The target is an EVE domain-containing protein from the Terrabacteria group, and the sequence used here may be just one domain of it. The binder is an antibody Fv, with residues numbered sequentially along each chain rather than by an antibody scheme. All structures and binding changes described here are a computational model's predictions, not experimental observations.

Target sequence: MAYWLMKTEPNEYSYDNLVNEGITVWDGISNALALKYLRTMKIGDTALIYHTGKERKIVGTAEIVSLPYPNPTLDDPKLLVIQVKVGNRICNPIHLKQIKQDEYFAGFDLVKLPRLSIVPVSVPYWQRLQEMANG

Starting antibody: VH: DVQLVESGGGLVQPGGSLRLSCTVSGISLDNRANTWVRQAPGKGLEYIGYIYTEDSTYYADSVKGRFTISKDTSKNTVYLQMNSLRAEDTAVYYCAREAPGRLQLGLWGQGTLVTVSS VL: DIQMTQSPSTLSASVGDRVTITCQSSQNNDLLFLLSWYQQKPGKAPKLLIYWASRLESGVPSRFSGSGSGTEFTLTISSLQPDDFATYYCAGQLSGSLLTFGQGTKLEIK

Computed backbone of the complex, before any changes:
Amino acid sequence: MAYWLMKTEPNEYSYDNLVNEGITVWDGISNALALKYLRTMKIGDTALIYHTGKERKIVGTAEIVSLPYPNPTLDDPKLLVIQVKVGNRICNPIHLKQIKQDEYFAGFDLVKLPRLSIVPVSVPYWQRLQEMANG
Amino acid sequence: DVQLVESGGGLVQPGGSLRLSCTVSGISLDNRANTWVRQAPGKGLEYIGYIYTEDSTYYADSVKGRFTISKDTSKNTVYLQMNSLRAEDTAVYYCAREAPGRLQLGLWGQGTLVTVSS
Amino acid sequence: DIQMTQSPSTLSASVGDRVTITCQSSQNNDLLFLLSWYQQKPGKAPKLLIYWASRLESGVPSRFSGSGSGTEFTLTISSLQPDDFATYYCAGQLSGSLLTFGQGTKLEIK
Repeated sequence: MAYWLMKTEPNEYSYDNLVNEGITVWDGISNALALKYLRTMKIGDTALIYHTGKERKIVGTAEIVSLPYPNPTLDDPKLLVIQVKVGNRICNPIHLKQIKQDEYFAGFDLVKLPRLSIVPVSVPYWQRLQEMANG
Repeated sequence: DVQLVESGGGLVQPGGSLRLSCTVSGISLDNRANTWVRQAPGKGLEYIGYIYTEDSTYYADSVKGRFTISKDTSKNTVYLQMNSLRAEDTAVYYCAREAPGRLQLGLWGQGTLVTVSS
Repeated sequence: DIQMTQSPSTLSASVGDRVTITCQSSQNNDLLFLLSWYQQKPGKAPKLLIYWASRLESGVPSRFSGSGSGTEFTLTISSLQPDDFATYYCAGQLSGSLLTFGQGTKLEIK
């Protein structure tokens, strides 16, 4: 099982939208490194959902429920999408400011690569994020 | 809230050119397809094409070679450059955008009228 | 390219009626989420009504429903209301090809 962080603009698609819909297609990925990570995802992997813009916080989880496949609305087979199912809302969202202030995360790509929309989350980072969410 | 606003429509003679703009607000322009759809008076909807990235565009045969879709992310604006205009290009031109996770045109502007007439 | 054929072209019905609009594709559409329905009122932009053949877009009344698979799809309004006077379009595409609209169905309220 692998862990991921996936970014979304909440004005366009929020975690509340995912809660209401239950399952969605995660689209809008064009960055080559993000697509490289997407290709390695497996069914059952866990994603942290991160709200960008003014919020800049981790708000909940989702489960990867498909293998990646070409976006059927585009004439470019390298542009992939994947299906995700709603997981659990994080009652105490984890703000980017908290992560940046914690030296533990100095090597974390959320901090180092702010434009990357799909970020691998190592098991140690996952465990620390879970501790922060639980208080 | 997300809003799409078209501008630049008007009256133009056959053989002329016109550039339409679609300004997007409330979100970043990148990472999703932006499309143009037109509707001739009293007729149905016709998909013209999309731009996803500057290198990922698609055009209907009826406009290929005459129309070009581009975008300027610094202005959060999508353009439709129309050249060699014909009377049959007379239509309301809508910009539209795929809604997240829908893979369908969930966001539409109100349209701008282009009339091609002598 | 896929062709989308709607029937009927015009439909007259009374408030409270159940109405059905049919959309037929020229080829088998293996991906249901490429099939959608749009509502357009006079002088307005189209509005996405149903996506993935059967899922209701946010804010669309529950009297609207979509169904179908393969080459035949339907839009149903279970109890027609005055606000439902509009033209309805299906739209579909094969993976990687052009989105194609049906020719439209004008729903007129008697």

The site consists mostly of loops and strands. It takes in target residues Glu9 to Tyr13, the stretch from Glu21 to Ser30, and a loop around Pro72, Thr73, Leu74 and Asp75. Acidic side chains are plentiful, interspersed with nonpolar ones. Antibody residues are labelled heavy or light throughout, and each candidate is compared with the parent sequence, the best design up to that point.

## Candidate 1

Heavy Arg97Lys + light Tyr51Leu is expected to leave affinity about the same. Heavy Arg97, in CDR-H3, forms a salt bridge with target Glu12, and framework residue light Tyr51 grazes target Glu21. Neither replacement keeps a steady contact. The backbone of heavy Ser28 gains a hydrogen bond to Glu12, which may compensate. The parent sequence stays.

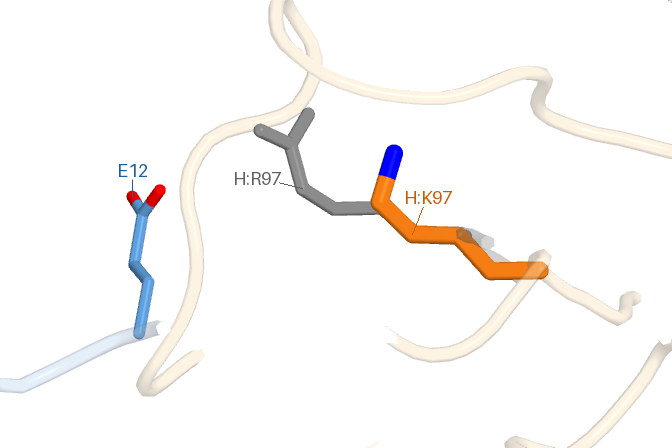
Heavy Arg97Lys near target Glu12, with the old side chain gray, the new one orange and the target blue, as in all the close-ups. Here and below, any dashes link polar atoms that lie close in one sampled model; only those that persist from model to model count as bonds in the text.

## Candidate 2

The predicted verdict on heavy Ser56Asn + heavy Glu98Tyr is greatly improved binding. In CDR-H3, heavy Glu98 hydrogen-bonds to target Thr73 but puts a negative charge near target Asp27. Tyrosine still rests against Thr73 and removes that likely repulsion. In CDR-H2, heavy Ser56 only brushes the target, whereas asparagine hydrogen-bonds to target Asp76. Heavy Arg32 also gains a bond to the Asp27 backbone. Either mutation could contribute, and both enter the parent sequence.

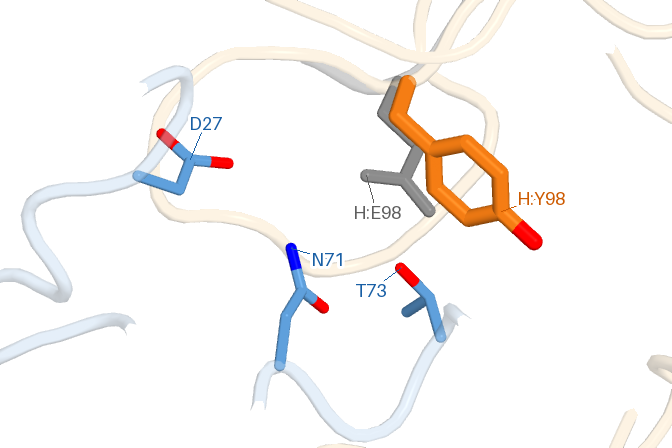
Heavy Glu98Tyr with target Asp27, Asn71 and Thr73.

## Candidate 3

The modelled grip of the heavy Tyr50Val variant loosens sharply. This CDR-H2 tyrosine lies against target Leu74 and hydrogen-bonds to the backbone and side chain of target Asp75. Valine is short, has no hydroxyl and makes no lasting contact. Nearby heavy Tyr52 also loses its hold on target Ile29, Ser30 and Leu79, suggesting that heavy Tyr50 helps seat the whole loop. The mutation is dropped.

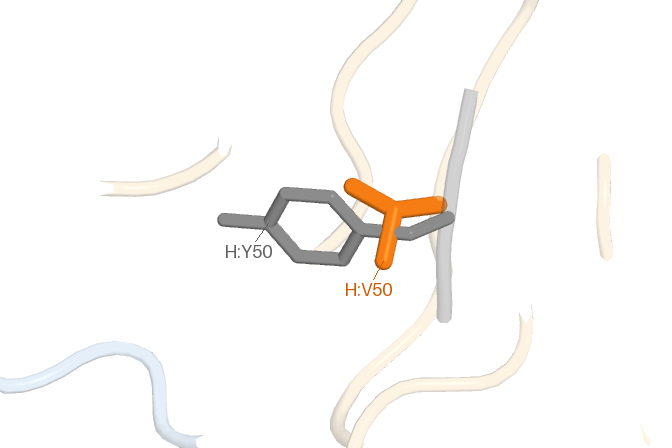
Heavy Tyr50Val, with the old binder laid onto the new pose and no target residue close enough to draw.

## Candidate 4

Heavy Gly101Val + light Gly96Val is predicted to be strongly detrimental. Both CDR3 glycines bind through their backbones, heavy Gly101 to target Asp27 and light Gly96 to target Pro72. Heavy Val101 keeps its bond and touches target Tyr13 and Val25, while light Val96 trades its bond for contact with target Asp75. Heavy Tyr52, Asn56 and Tyr58 all lose contacts, so the added bulk may shift the antibody. Neither mutation is kept.

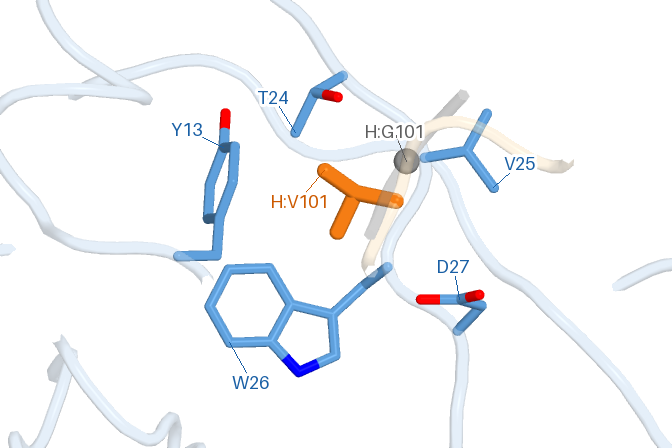
Heavy Gly101Val with target Tyr13, Thr24, Val25, Trp26 and Asp27.

## Candidate 5

Heavy Asn56Asp + light Phe33Tyr is expected to lower affinity. Aspartate replaces the hydrogen bond from heavy Asn56 to target Asp76 with a close pairing of negative charges. In CDR-L1, light Phe33 skims target Gln83, while tyrosine finds no stable partner. Repulsion is a plausible cause, though the mutations are not separated. The parent sequence is unchanged.

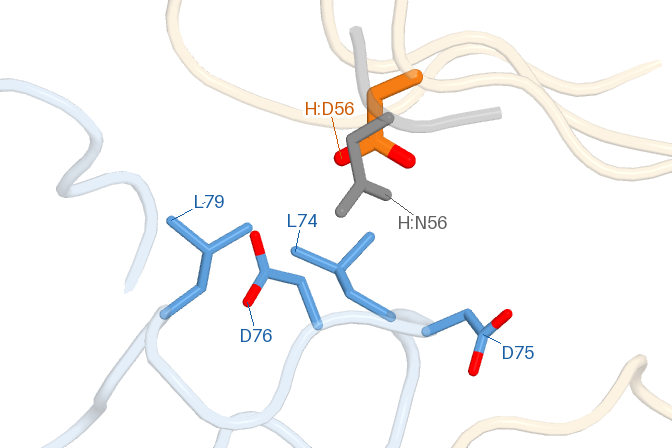
Heavy Asn56Asp with target Leu74, Asp75, Asp76 and Leu79.

## Candidate 6

The computed verdict on heavy Tyr50Leu is reduced binding. Leucine preserves the nonpolar contact with target Leu74 but cannot hydrogen-bond to target Asp75. The loss is milder than with valine, which suggests that tyrosine's reach and its hydroxyl both matter. Tyrosine stays.

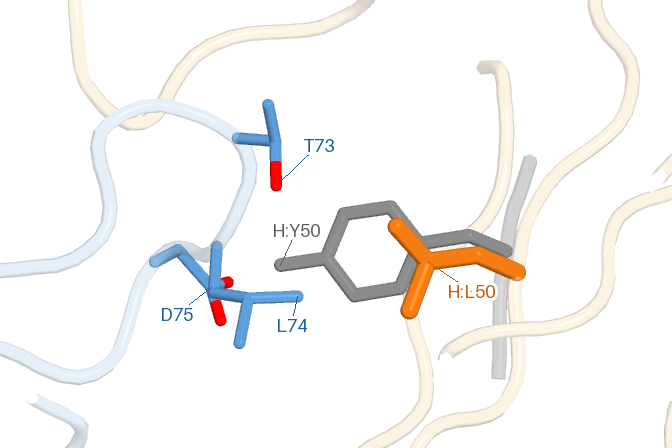
Heavy Tyr50Leu with target Thr73, Leu74 and Asp75.

## Candidate 7

The predicted grip of the heavy Arg32Lys + heavy Arg97His variant loosens. Heavy Arg32, in CDR-H1, forms salt bridges with target Glu12 and Asp27, bonds to the Asp27 backbone and touches target Gly28. Lysine retains only the Glu12 bridge, and heavy His97 loses the arginine's link to Glu12. The backbone bond of heavy Gly101 also moves from Asp27 to target Thr24. A weakened hold on Asp27 may explain the result, and both mutations are discarded.

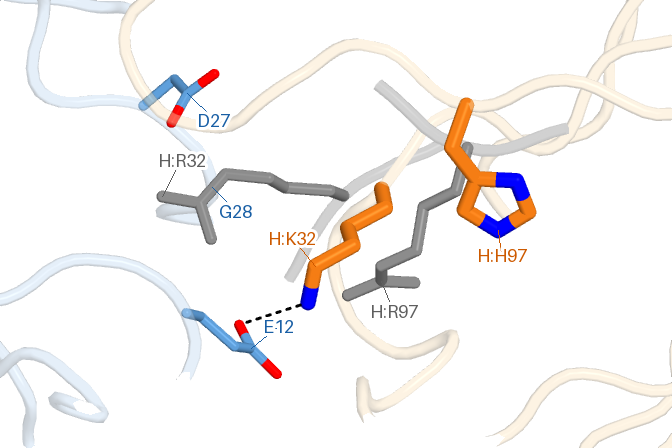
Heavy Arg32Lys and heavy Arg97His with target Glu12, Asp27 and Gly28.

## Candidate 8

Heavy Tyr50Thr + heavy Tyr58Leu comes out as highly detrimental in the model. In the parent sequence, these CDR-H2 tyrosines both meet target Asp75, and heavy Tyr50 also covers target Leu74. The variant cannot be placed reliably on the target, so its contacts are unknown. The result fits the earlier losses at heavy position 50 without isolating that position. The pair is rejected.

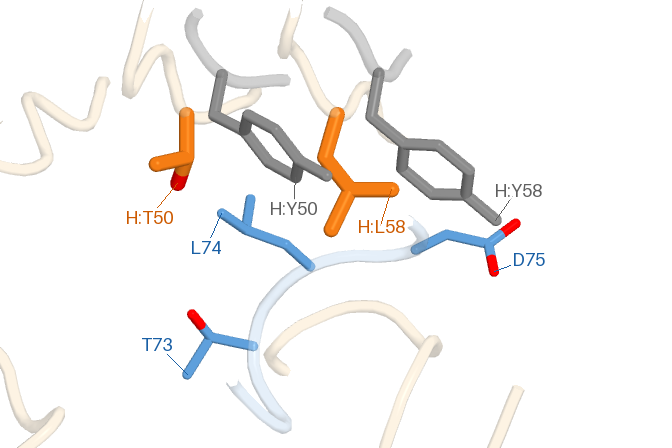
Heavy Tyr50Thr and heavy Tyr58Leu with target Thr73, Leu74 and Asp75.

## Candidate 9

Heavy Asn31Asp + heavy Tyr52Trp is expected to reduce affinity. Heavy Asn31, in CDR-H1, touches target Gly28, whereas aspartate brings a negative charge close to target Glu12. Tryptophan keeps heavy Tyr52's contacts with target Ser30, Leu74 and Leu79 and adds Gly28, but loses the hydrogen bond to the target Ile29 backbone. Either change could be costly, and neither is carried forward.

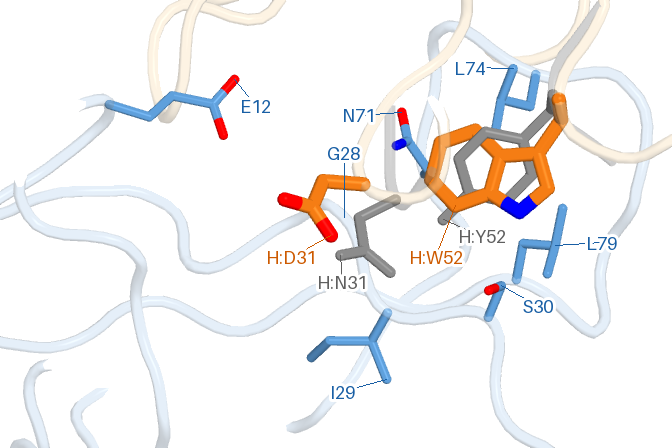
Heavy Tyr52Trp and heavy Asn31Asp with target Glu12, Gly28, Ile29, Ser30, Asn71, Leu74 and Leu79.

## Candidate 10

The modelled verdict on heavy Arg32Thr is much weaker binding. Threonine appears too short to reach target Glu12 or Asp27, and none of the arginine's contacts survives. The heavy Arg97 salt bridge and the hydrogen bonds of heavy Tyr52 and Asn56 disappear too, so this position may steady the surrounding interface. The parent sequence stands.

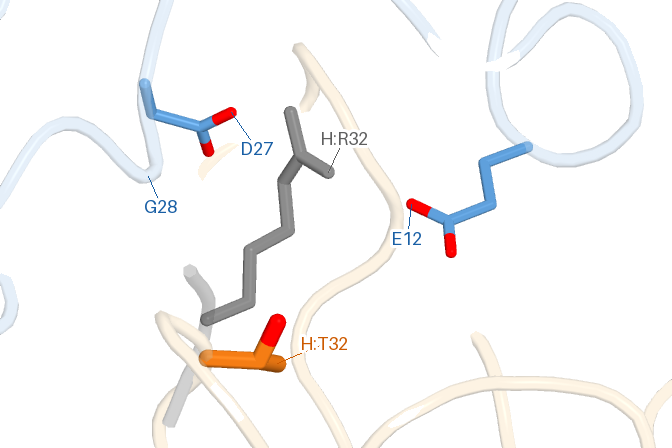
Heavy Arg32Thr with target Glu12, Asp27 and Gly28.

## Candidate 11

The computed grip of the heavy Tyr98Lys variant slackens. Lysine hydrogen-bonds to target Thr73 where tyrosine lay against it, and heavy Leu103 loses its own Thr73 contact. The original glutamate also offered a hydrogen bond here, so this spot seems to prefer an uncharged ring, even on an acidic target. Tyrosine is retained.

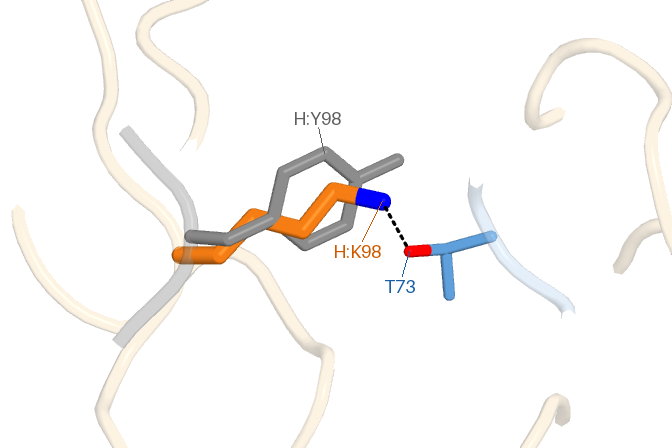
Heavy Tyr98Lys with target Thr73.

## Candidate 12

Heavy Pro100Phe is predicted to be beneficial. This CDR-H3 proline sits against target Glu12 and Tyr13, while phenylalanine contacts Tyr13 and reaches target Trp26. Placing a ring against these aromatic residues probably buries more nonpolar surface. The gain comes despite lost hydrogen bonds from heavy Tyr52 and Asn56, and the mutation joins the parent sequence.

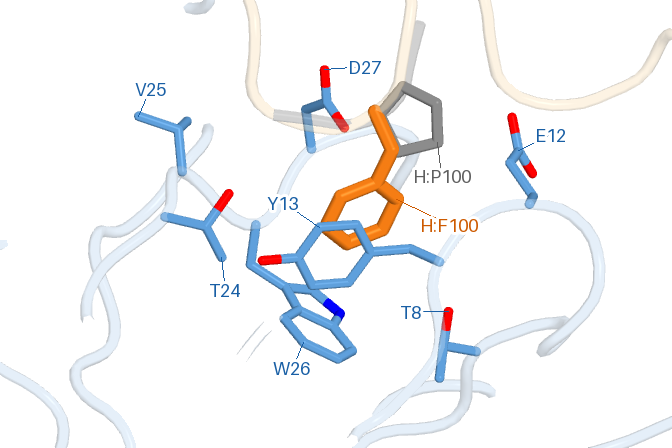
Heavy Pro100Phe with target Thr8, Glu12, Tyr13, Thr24, Val25, Trp26 and Asp27.

## Candidate 13

Heavy Asn56Ala + light Ser95Arg is expected to leave affinity essentially intact. Heavy Asn56 now only grazes target Asp76 and Leu79, so alanine has little to lose. In CDR-L3, arginine touches target Pro72 as serine does, without finding a salt bridge. Both positions appear tolerant, and the parent sequence stays.

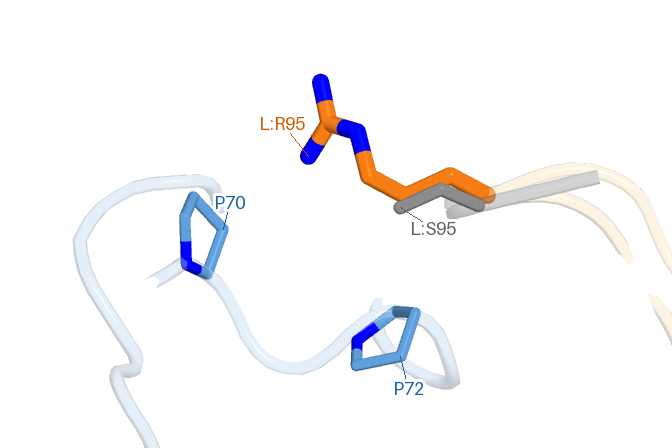
Light Ser95Arg with target Pro70 and Pro72.

## Candidate 14

The predicted verdict on heavy Tyr58Lys is roughly unchanged binding. Tyrosine makes only glancing contact with target Asp75 in this parent sequence, whereas lysine lies against it and forms a salt bridge. The contacts alone do not explain the lack of gain, though the cost of stripping water from charged groups can offset such a bridge. This candidate is not adopted.

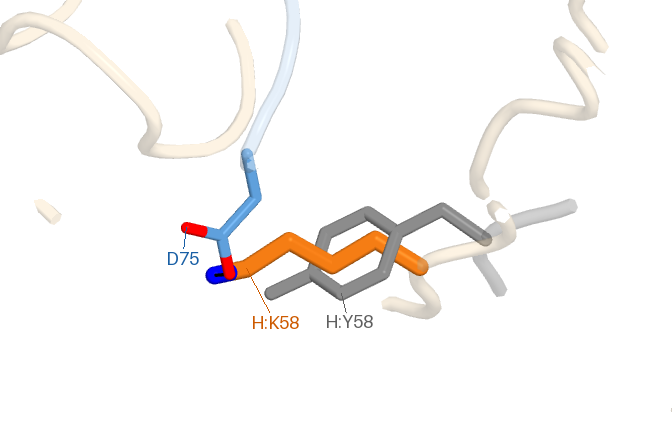
Heavy Tyr58Lys with target Asp75.

## Candidate 15

The modelled grip of the heavy Ala33His variant neither tightens nor loosens appreciably. This CDR-H1 alanine just reaches target Leu74. Histidine makes fuller contact and hydrogen-bonds to target Thr73, while light Phe33 loses contact with target Gln83. There seems to be room for a larger residue but no net reward, so alanine remains.

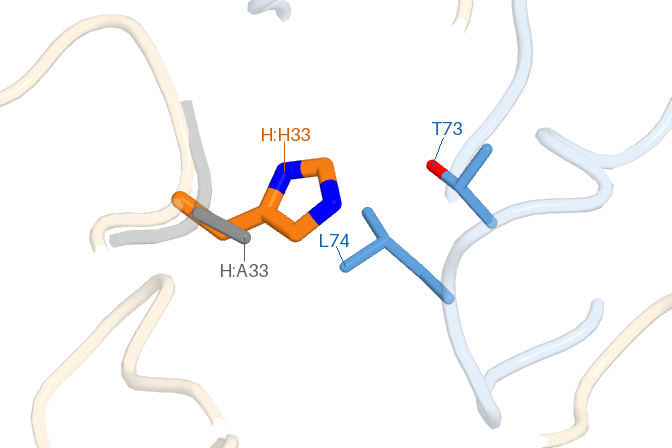
Heavy Ala33His with target Thr73 and Leu74.

## Candidate 16

Heavy Arg32Gln + heavy Tyr58Lys is computed to be beneficial. Glutamine gives up the arginine's salt bridges but hydrogen-bonds to target Asp27, and heavy Lys58 again pairs with target Asp75. Along CDR-H1, heavy Gly26 gains a hydrogen bond to target Asn11, and heavy Ser28 and Asn31 gain bonds to target Glu9.

Since heavy Tyr58Lys alone is neutral on the same parent sequence, the gain points to glutamine, by itself or together with the lysine. Unlike lysine or threonine at heavy position 32, glutamine keeps hold of Asp27, which may matter more than charge. Both mutations are carried forward.

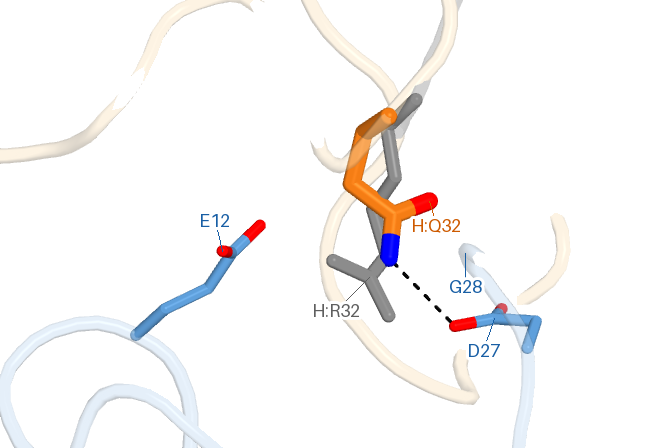
Heavy Arg32Gln with target Glu12, Asp27 and Gly28.

## Candidate 17

Heavy Ile27Phe + heavy Gly101Ser is expected to lower affinity greatly. In CDR-H1, heavy Ile27 touches target Asn11 and Glu12, while phenylalanine keeps only Glu12. The loop's recently gained bonds to Asn11 and target Glu9 vanish. Heavy Ser101 retains the backbone bond to target Asp27, touches target Tyr13 and bonds to the target Val25 backbone. Either larger side chain might displace the loops, and neither is kept.

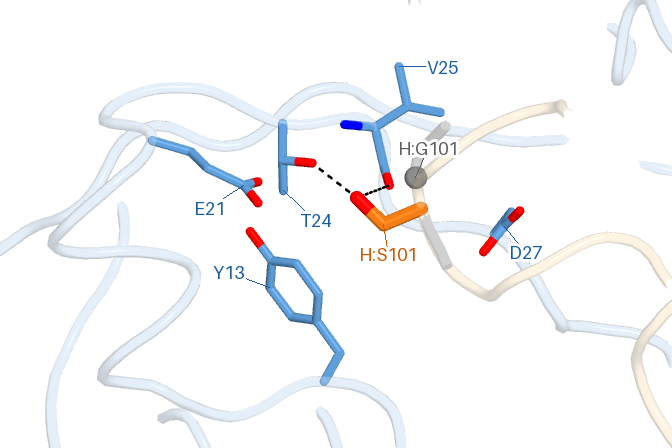
Heavy Gly101Ser with target Tyr13, Glu21, Thr24, Val25 and Asp27.

## The resulting design

The best design overall is candidate 16, which carries heavy Arg32Gln + Ser56Asn + Tyr58Lys + Glu98Tyr + Pro100Phe and the original light chain. It is predicted to bind far better than the starting antibody, with a confidently modelled interface.

Final antibody: VH: DVQLVESGGGLVQPGGSLRLSCTVSGISLDNQANTWVRQAPGKGLEYIGYIYTEDNTKYADSVKGRFTISKDTSKNTVYLQMNSLRAEDTAVYYCARYAFGRLQLGLWGQGTLVTVSS VL: DIQMTQSPSTLSASVGDRVTITCQSSQNNDLLFLLSWYQQKPGKAPKLLIYWASRLESGVPSRFSGSGSGTEFTLTISSLQPDDFATYYCAGQLSGSLLTFGQGTKLEIK

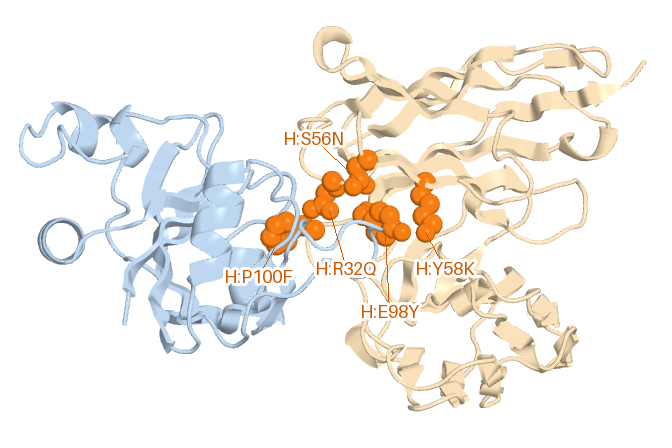
The whole final complex, with the target pale blue, the binder pale orange and side chains that differ from the start shown as orange spheres.

## What this target wants from a binder

The predictions favor aromatic side chains at several heavy positions: Tyr50 against target Leu74 and Asp75, Tyr98 against target Thr73, and Phe100 against target Tyr13 and Trp26. Heavy Tyr52, which spans target Gly28 to Ser30, Leu74 and Leu79, also looks worth keeping. Heavy position 32 appears to need a polar side chain that reaches target Asp27, with glutamine preferred when heavy Lys58 is present.

Around these, the modelled interface relies on CDR-H1 hydrogen bonds to target Glu9, Asn11 and Glu12. Heavy Arg97 and Arg102 pair with target Glu12 and Glu21, heavy Leu103 and light Trp52 cover target Val25, and CDR-L3 holds target Pro72. Heavy positions 33, 56 and 58 and light position 95 tolerate some variation.

The predictions disfavor shrinking heavy Tyr50 and, on the evidence of paired mutations, placing acidic residues near target Glu12, Asp27 or Asp76. They also argue for leaving heavy Ile27, heavy Gly101 and light Gly96 alone, although these too are changed only in pairs. Despite the site's acidity, added positive charge brings no predicted gain by itself, and the model favors side chains that fit while preserving the contacts of neighbouring loops.